# Fitting a nanobody to a ribonuclease P protein

This site mixes greasy side chains with acidic ones along a helix, next to a strand and an acidic loop. A binder has to cover nonpolar surface without stranding the charges or backbone polar groups beside it. The target is the protein component of ribonuclease P from Alphaproteobacteria. The structures and the effects of every change come from comparing computed models, not from measurement.

Target sequence: MAEVAMAEPQRTSPERAEPQRKDGSSLARLKRRADFLRVAGVRRKWVTPGVMLQVANAQPDAQQAGPDGTTIQIGFTASRKVGNAVVRNRAIRRLKAVVDEVMPLYAKPGLDYVLIARRDTATRPYALLVEDLKLALRKTGALRADAPRTEGEAS

Starting nanobody: QVQLVESGGGVVQAGGSLRLSCAASGSISNILLLAWYRQAPGNVRRLVAAIMVRTGTLNYEDSVRGRFTISRDNAENTVSLQMNSLKPEDTAIYYCNVHRRLDSGSGLEFSWGQGTQVTVSS

The two are predicted to dock like this:
Amino acid sequence: MAEVAMAEPQRTSPERAEPQRKDGSSLARLKRRADFLRVAGVRRKWVTPGVMLQVANAQPDAQQAGPDGTTIQIGFTASRKVGNAVVRNRAIRRLKAVVDEVMPLYAKPGLDYVLIARRDTATRPYALLVEDLKLALRKTGALRADAPRTEGEAS
Amino acid sequence: QVQLVESGGGVVQAGGSLRLSCAASGSISNILLLAWYRQAPGNVRRLVAAIMVRTGTLNYEDSVRGRFTISRDNAENTVSLQMNSLKPEDTAIYYCNVHRRLDSGSGLEFSWGQGTQVTVSS
């Protein structure tokens, strides 16, 4: 049970959003900060070598759109423990690319996600970051029932 | 919102072919994925084929590889599934699926069509 919970030592706790806490003057920035705090507080998470994933039920607002359609909100953060600004920006860019490749086919709708960079995010082979995110989706119960099956993995 | 309309389903003999089409309209910017899924009676909906738009990467369910081909038409508002060498186990409702990045946020939106029935008789 336990070690994954301990991995949340990311005081990068997005709830303070210290690395990304910019004096946001827009309502959207305040809303995103509150979303980070809410998602972290649910404590539904999984840590992999390349990313920590936090998951929460989506807020019941106007984000429920269209017939059979829905949205997925995704936040990204990297603490100063990950490295300097160059390293953090690279890590976030790599996680964004992984999200665009993985989430459409694998992630459940109706959930909010926060991806937290780790020390190895910027340098870990891209294919392994992809597998990390798939594993984290499965372990947090956020993997779609209709996700494609890959070799060596069932369900 | 993306609106999706499927066509091309029907009844066909084993070994035959069908071509499904899906017309997309509405808010079609920033599309990340175009896909076909299917749901056979008593089963969950599963991916049949997908195009990752940015990379051109194709994904096929193992049981259809070599028989089905997903493609985008020149109109760029249509995704198609050419289904050859059809088998009775391909009988299912086929659904078009589109994922896009929302213009105003960091989120993803995905939309489904109404489904079109494909029945393969032996």

Numbering is sequential along each chain, not by an antibody scheme. Initially, the binder's CDR1 and CDR2 lie against the target helix around D100 to L105, while CDR3 touches both that helix and the strand from T70 to I74. Each trial changes the incumbent, meaning the best design so far, and is compared with it.

## 1. Position 101

Changing R to K at position 101 is disfavored by the calculation. This CDR3 arginine forms a salt bridge with the target's D100, and lysine keeps the bridge while also packing against D100. The contacts therefore don't explain the loss, though arginine's flat, forked end may meet the carboxylate with better geometry. R101 stays.

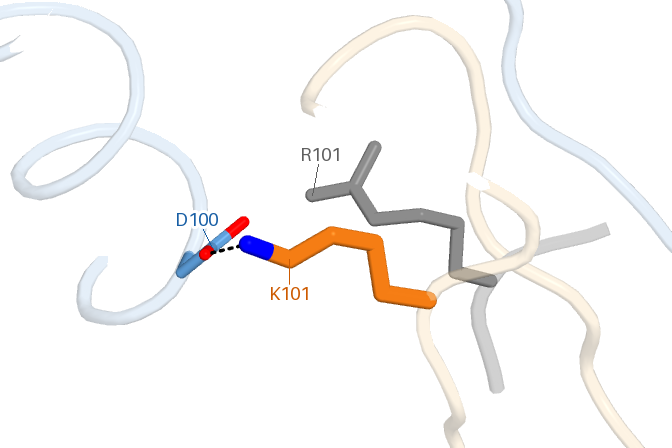
R to K at position 101 beside target D100, with the old side chain gray, the new one orange and target residues blue. The close-ups each come from a single predicted structure, whose polar contacts are dashed; only those that persist from model to model count as bonds in the text.

## 2. Positions 102 and 111

With L to V at position 102 and S to V at position 111, the nanobody is predicted to bind more weakly. The original CDR3 residues only graze the target's T71 and G69, respectively. Neither valine holds a steady contact, and the binder shifts on the target. Branching close to the backbone may disturb the loop, but either change could be responsible. Both are dropped.

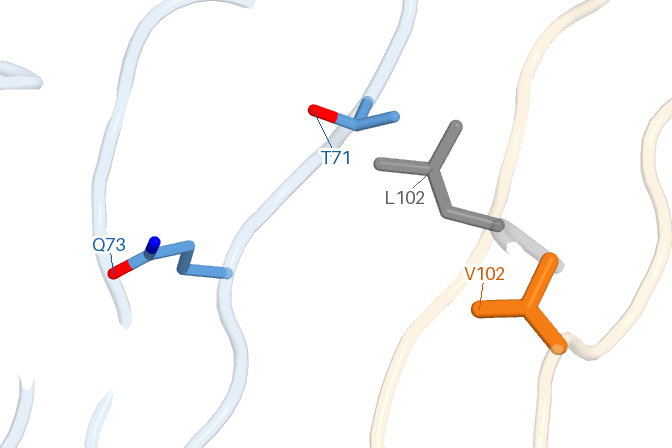
L to V at position 102, with target T71 and Q73.

## 3. Positions 32 and 109

L to Q at position 32, together with E to T at position 109, has a strongly negative predicted effect. In the incumbent, L32 of CDR1 rests on the target's D100 and P104, and E109 of CDR3 lies against the target's T71. The variant has no reliable binding arrangement to inspect. A polar amide may be a poor cover for the proline ring, although the two changes can't be separated. Neither is kept.

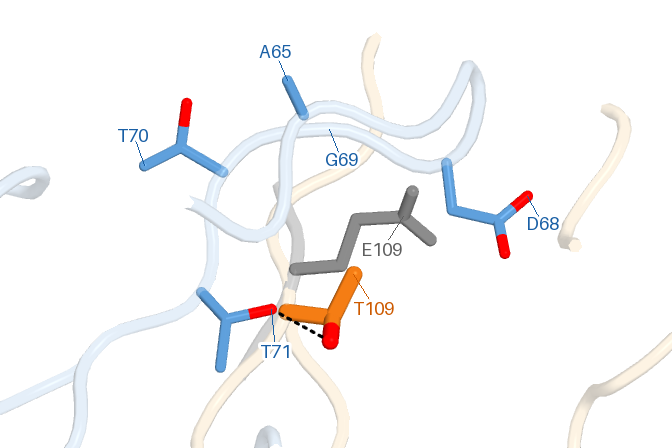
E to T at position 109, near target D68, G69, T70 and T71.

## 4. Positions 107 and 108

The calculation is indifferent to G to S at position 107 combined with L to I at position 108, both in CDR3. Serine hydrogen-bonds to the target's Q73, which glycine only brushes. Isoleucine retains leucine's backbone hydrogen bond with target I72 and its packing on I74, and adds packing on I72. Extra contacts need not pay, perhaps because exposed groups already bond well to water. The incumbent stands.

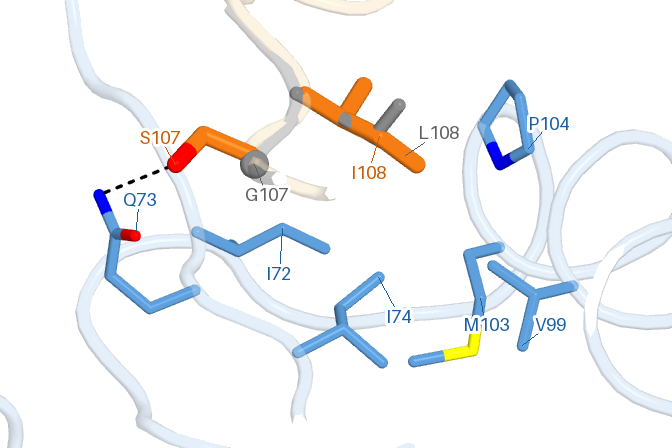
L to I at position 108 and G to S at position 107, with target I72, Q73 and I74.

## 5. Positions 108 and 109

After L to F at position 108 and E to S at position 109, the design is predicted to bind about as well as before. The ring keeps the contact with target I74 and reaches across to V99, D100 and M103 on the helix, with the backbone bond to I72 intact. Serine gives up glutamate's packing on target T71 and only skims that region. A gain and a loss may cancel, and neither change is adopted.

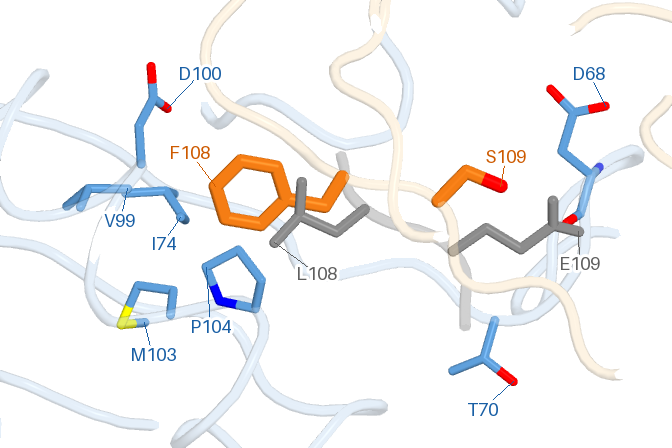
L to F at position 108 and E to S at position 109, with target T70, I74, V99 and M103.

## 6. Position 108

On its own, L to F at position 108 is strongly disfavored by the calculation. Leucine's hold on the target's I72 and I74 gives way to a model with no dependable placement of the binder. The same ring is tolerated beside S109 in trial 5, so simple lack of room is an inadequate explanation. Its effect appears to depend on its neighbor. L108 remains.

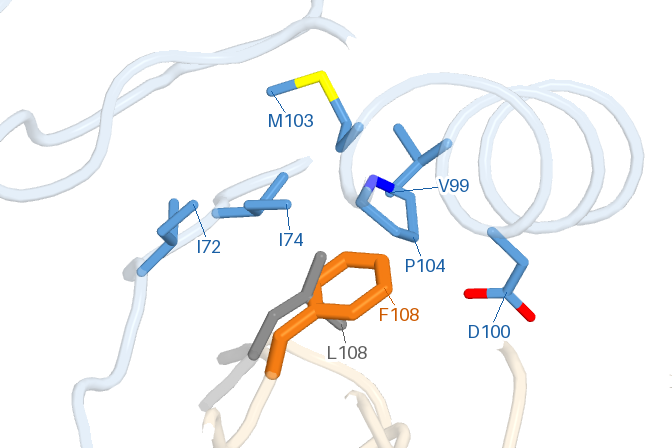
L to F at position 108, among target I72, I74, V99 and M103.

## 7. Positions 33 and 111

Pairing L to F at position 33 with S to K at position 111 gives a design predicted to bind much worse. L33 of CDR1 sits on the target's P104 and L105, while S111 has only a glancing contact with target G69. The variant cannot be placed with confidence. The ring may crowd the helix, or lysine may upset CDR3. Both are discarded.

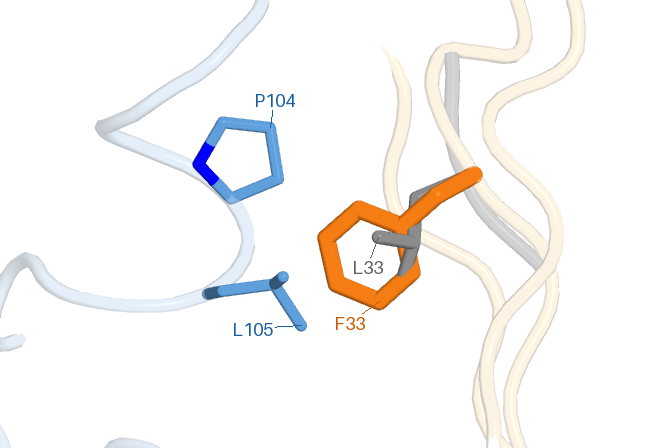
L to F at position 33, laid onto the earlier design's pose beside target P104 and L105.

## 8. Positions 108 and 109

With L to M at position 108 and E to K at position 109, the nanobody is predicted to bind more tightly. Methionine preserves the backbone bond to target I72 and the packing on I74, and extends to V99, M103 and P104. Its flexible chain plausibly suits the nonpolar space between strand and helix. Lysine trades glutamate's packing on target T71 for a salt bridge with D68, putting a positive charge by the acidic loop. The credit belongs to the pair, and both enter the incumbent.

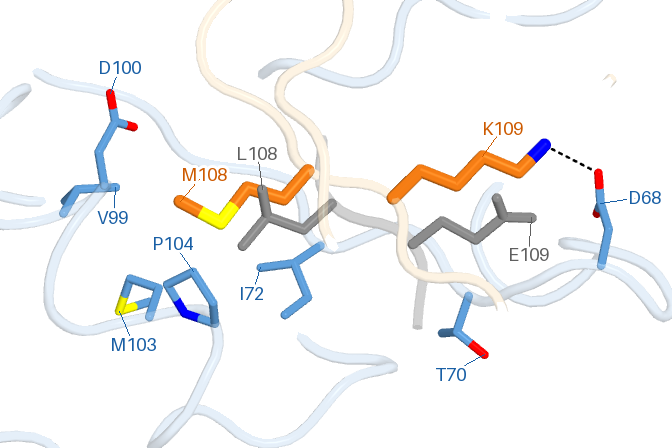
L to M at position 108 and E to K at position 109, with target D68, I72, V99, M103 and P104.

## 9. Position 33

The predicted effect of L to I at position 33 is negative. Both isomers pack on the target's P104 and L105. Elsewhere, the binder's F110 gains contact with P104, while its framework residue L47 loses L105. Moving the branch point probably alters how the binder sits on the helix, so shape seems to matter beyond hydrophobicity. L33 is retained.

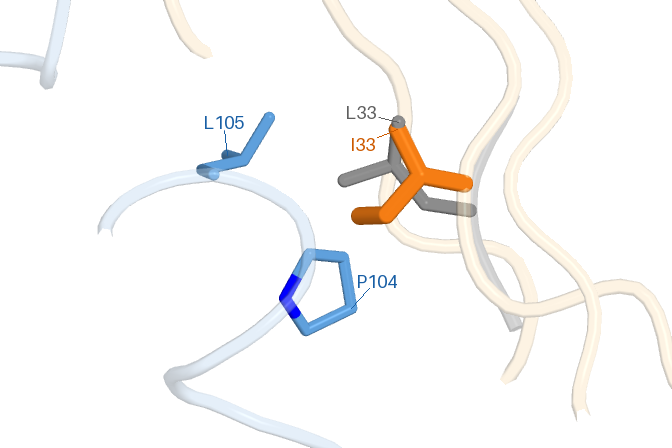
L to I at position 33, against target P104 and L105.

## 10. Position 52

Changing M to E at position 52 yields a design predicted to bind worse. This CDR2 methionine packs against the target's E101, and glutamate brings a second negative charge close to it. Repulsion is the likely cost. New contacts from E52 to target L105, binder V2 to target D68 and binder K109 to target T71 do not make up for it. M52 stays.

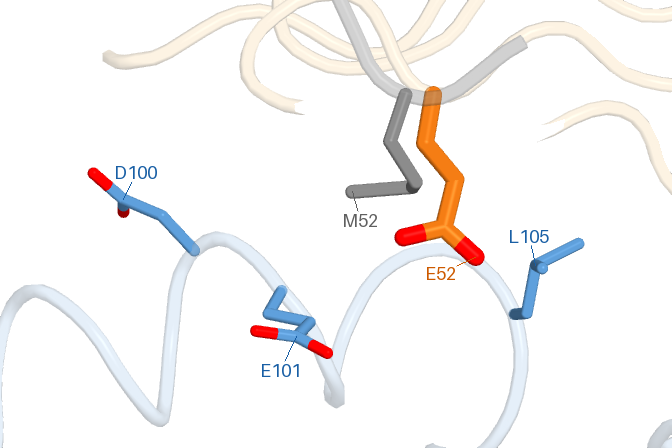
M to E at position 52, near target D100, E101 and L105.

## 11. Position 104

S to Q at position 104 leaves predicted binding essentially unchanged. This CDR3 serine makes only faint contact with the target's E18 and L27, and glutamine is equally tentative with P19 and R29. Neither engages the main site, which probably explains the indifference. The change is not carried forward.

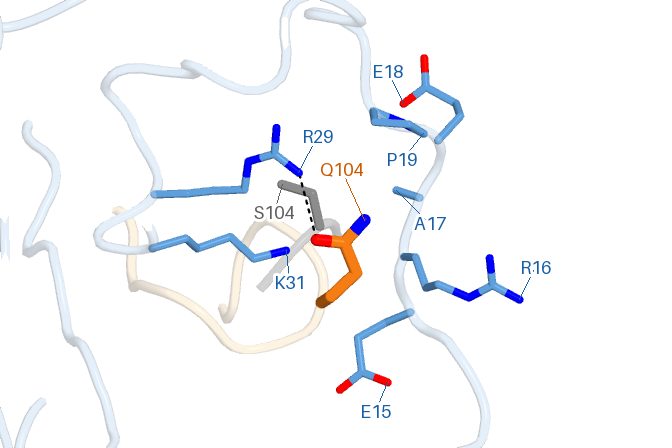
S to Q at position 104, near target E18, P19 and R29.

## 12. Positions 32 and 101

The calculation strongly disfavors L to E at position 32 combined with R to P at position 101. In the incumbent, both residues meet the target's D100, leucine by packing and arginine by a salt bridge. No trustworthy complex emerges for the variant. Glutamate would bring like charge toward D100, while proline removes its positive partner and constrains CDR3. Either could be damaging, and neither is kept.

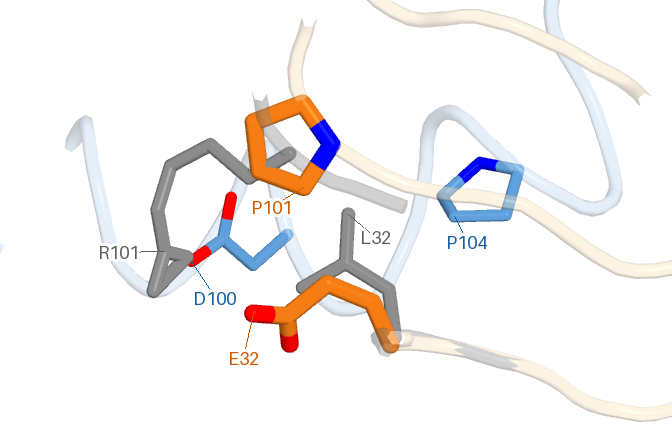
L to E at position 32 and R to P at position 101, laid onto the earlier design's pose by target D100 and P104.

## 13. Positions 32 and 101

With Y replacing L at position 32 and V replacing R at position 101, the design is predicted to bind far more weakly. Again its placement is uncertain. Valine cannot supply arginine's salt bridge to target D100, and tyrosine may be too bulky where leucine meets D100 and P104. Because no negative charge is added, repulsion cannot explain both this result and the previous one. The incumbent holds.

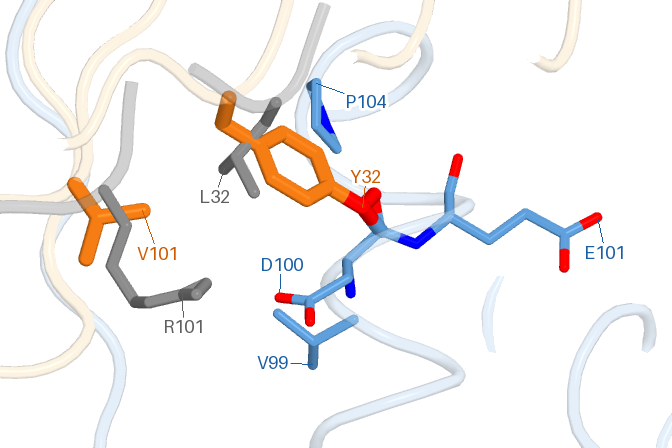
L to Y at position 32 and R to V at position 101, with target D100, E101 and P104.

## 14. Position 109

For K to N at position 109, the predicted effect is neutral. The salt bridge with target D68 is replaced by a hydrogen bond to the backbone of target T70. Meanwhile, the binder's Y37 and N59 pick up packing on target R144 and L105, respectively. The bridge thus looks replaceable, which cautions against crediting trial 8 to charge alone. K109 stays.

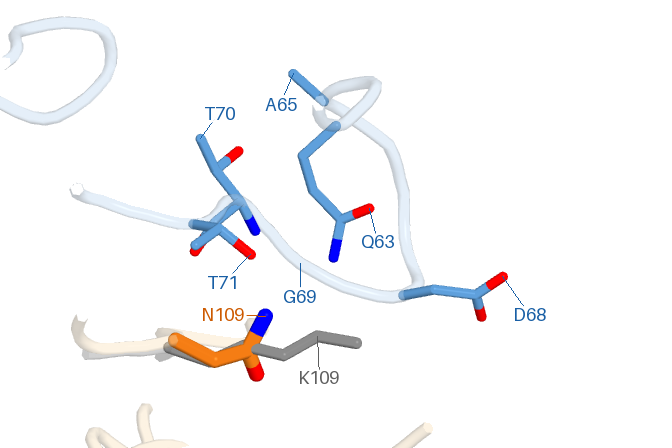
K to N at position 109, beside target D68 and T70.

## 15. Positions 32 and 59

L to Y at position 32 plus N to D at position 59 is predicted to bind much worse. L32 packs on the target's D100 and P104, whereas N59 in CDR2 hardly reaches target L105. The variant finds no convincing position on the target. Tyrosine has now appeared in two large losses, which makes it suspect, but the added negative charge could also contribute. Both changes are dropped.

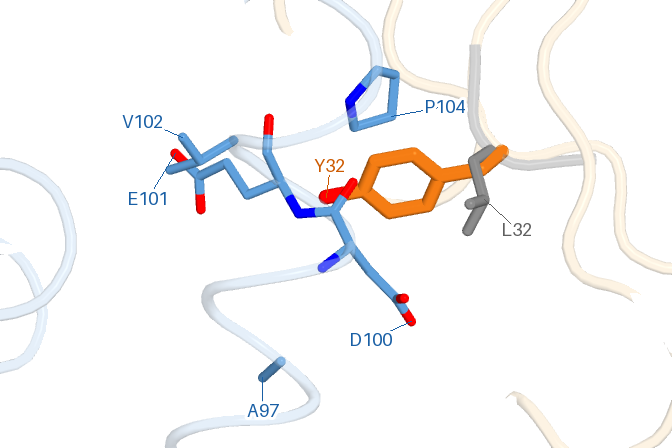
L to Y at position 32, laid onto the earlier design's pose near target D100, E101 and P104.

## 16. Position 110

Changing F to A at position 110 is favored by the calculation. This CDR3 phenylalanine packs on the target's T70, I72 and P109. Alanine loses all that packing and keeps only the backbone hydrogen bond with T70. The lost contacts don't explain a gain, but removing the ring may let the loop settle more comfortably along the strand. A110 joins the incumbent.

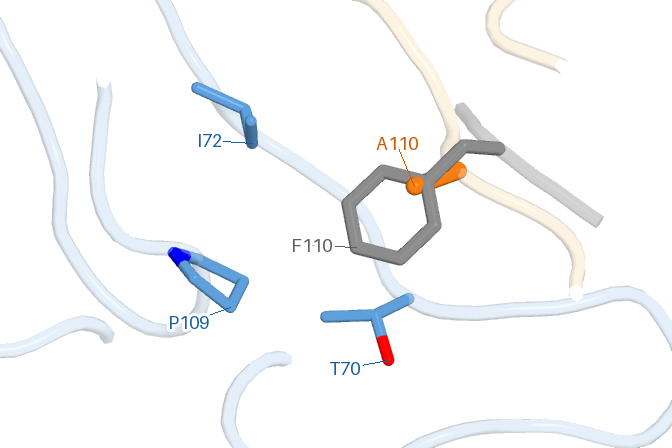
F to A at position 110, with target T70, I72 and P109.

## 17. Positions 32 and 52

With L to I at position 32 and M to L at position 52, the nanobody is predicted to bind better. Isoleucine keeps leucine's packing on target D100 but lets go of P104, and L52 rests on target E101 as methionine does. The binder's A50 newly packs on target L105. These uncharged aliphatic swaps may seat the helix more snugly, though neither is tested alone. Both are carried forward.

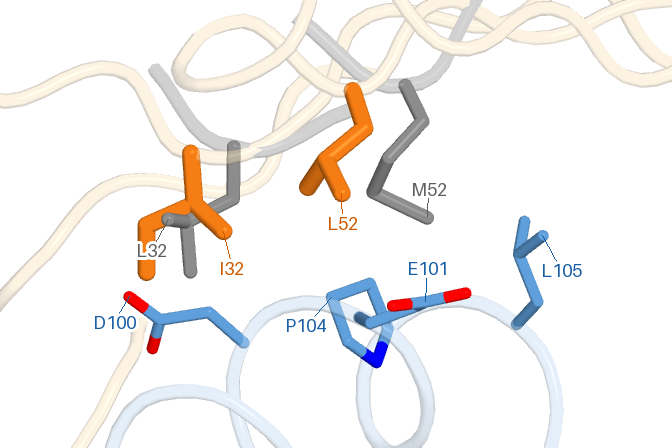
M to L at position 52 and L to I at position 32, with target D100, E101, P104 and L105.

## What this target wants from a binder

The best design carries I32, L52, M108, K109 and A110. It is predicted to bind much more tightly than the starting nanobody, and its modelled interface is confident.

Final nanobody: QVQLVESGGGVVQAGGSLRLSCAASGSISNIILLAWYRQAPGNVRRLVAAILVRTGTLNYEDSVRGRFTISRDNAENTVSLQMNSLKPEDTAIYYCNVHRRLDSGSGMKASWGQGTQVTVSS

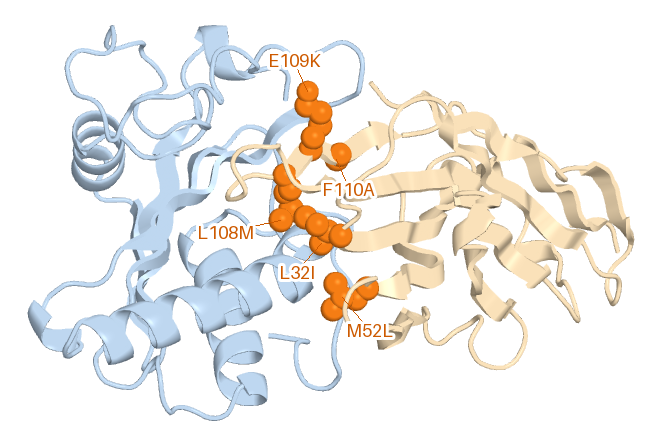
The whole final complex, with the target pale blue, the binder pale orange and side chains that differ from the start as orange spheres.

On the helix, the predictions favor aliphatic side chains of the appropriate shape. Binder L33 covers target P104 and L105, helped by L47, A50 and H99, and I32 and L52 rest against target D100 and E101. For pairing with D100, arginine at binder position 101 is preferred to lysine.

Along the strand, the predictions favor CDR3 backbone hydrogen bonds from positions 108 and 110 to target I72 and T70. Flexible, nonpolar M108 spans strand and helix, while position 110 does better with alanine than phenylalanine. Target D68 ends up in salt bridges with binder R100 and K109, although asparagine serves about as well at 109 when tried.

The calculations argue against a negative charge at binder position 52 and isoleucine at 33. Aromatic rings at 32, 33 or 108 look risky, as do polar residues at 32, though most of that evidence comes from paired changes. Above all, the predictions favor fit over added contacts.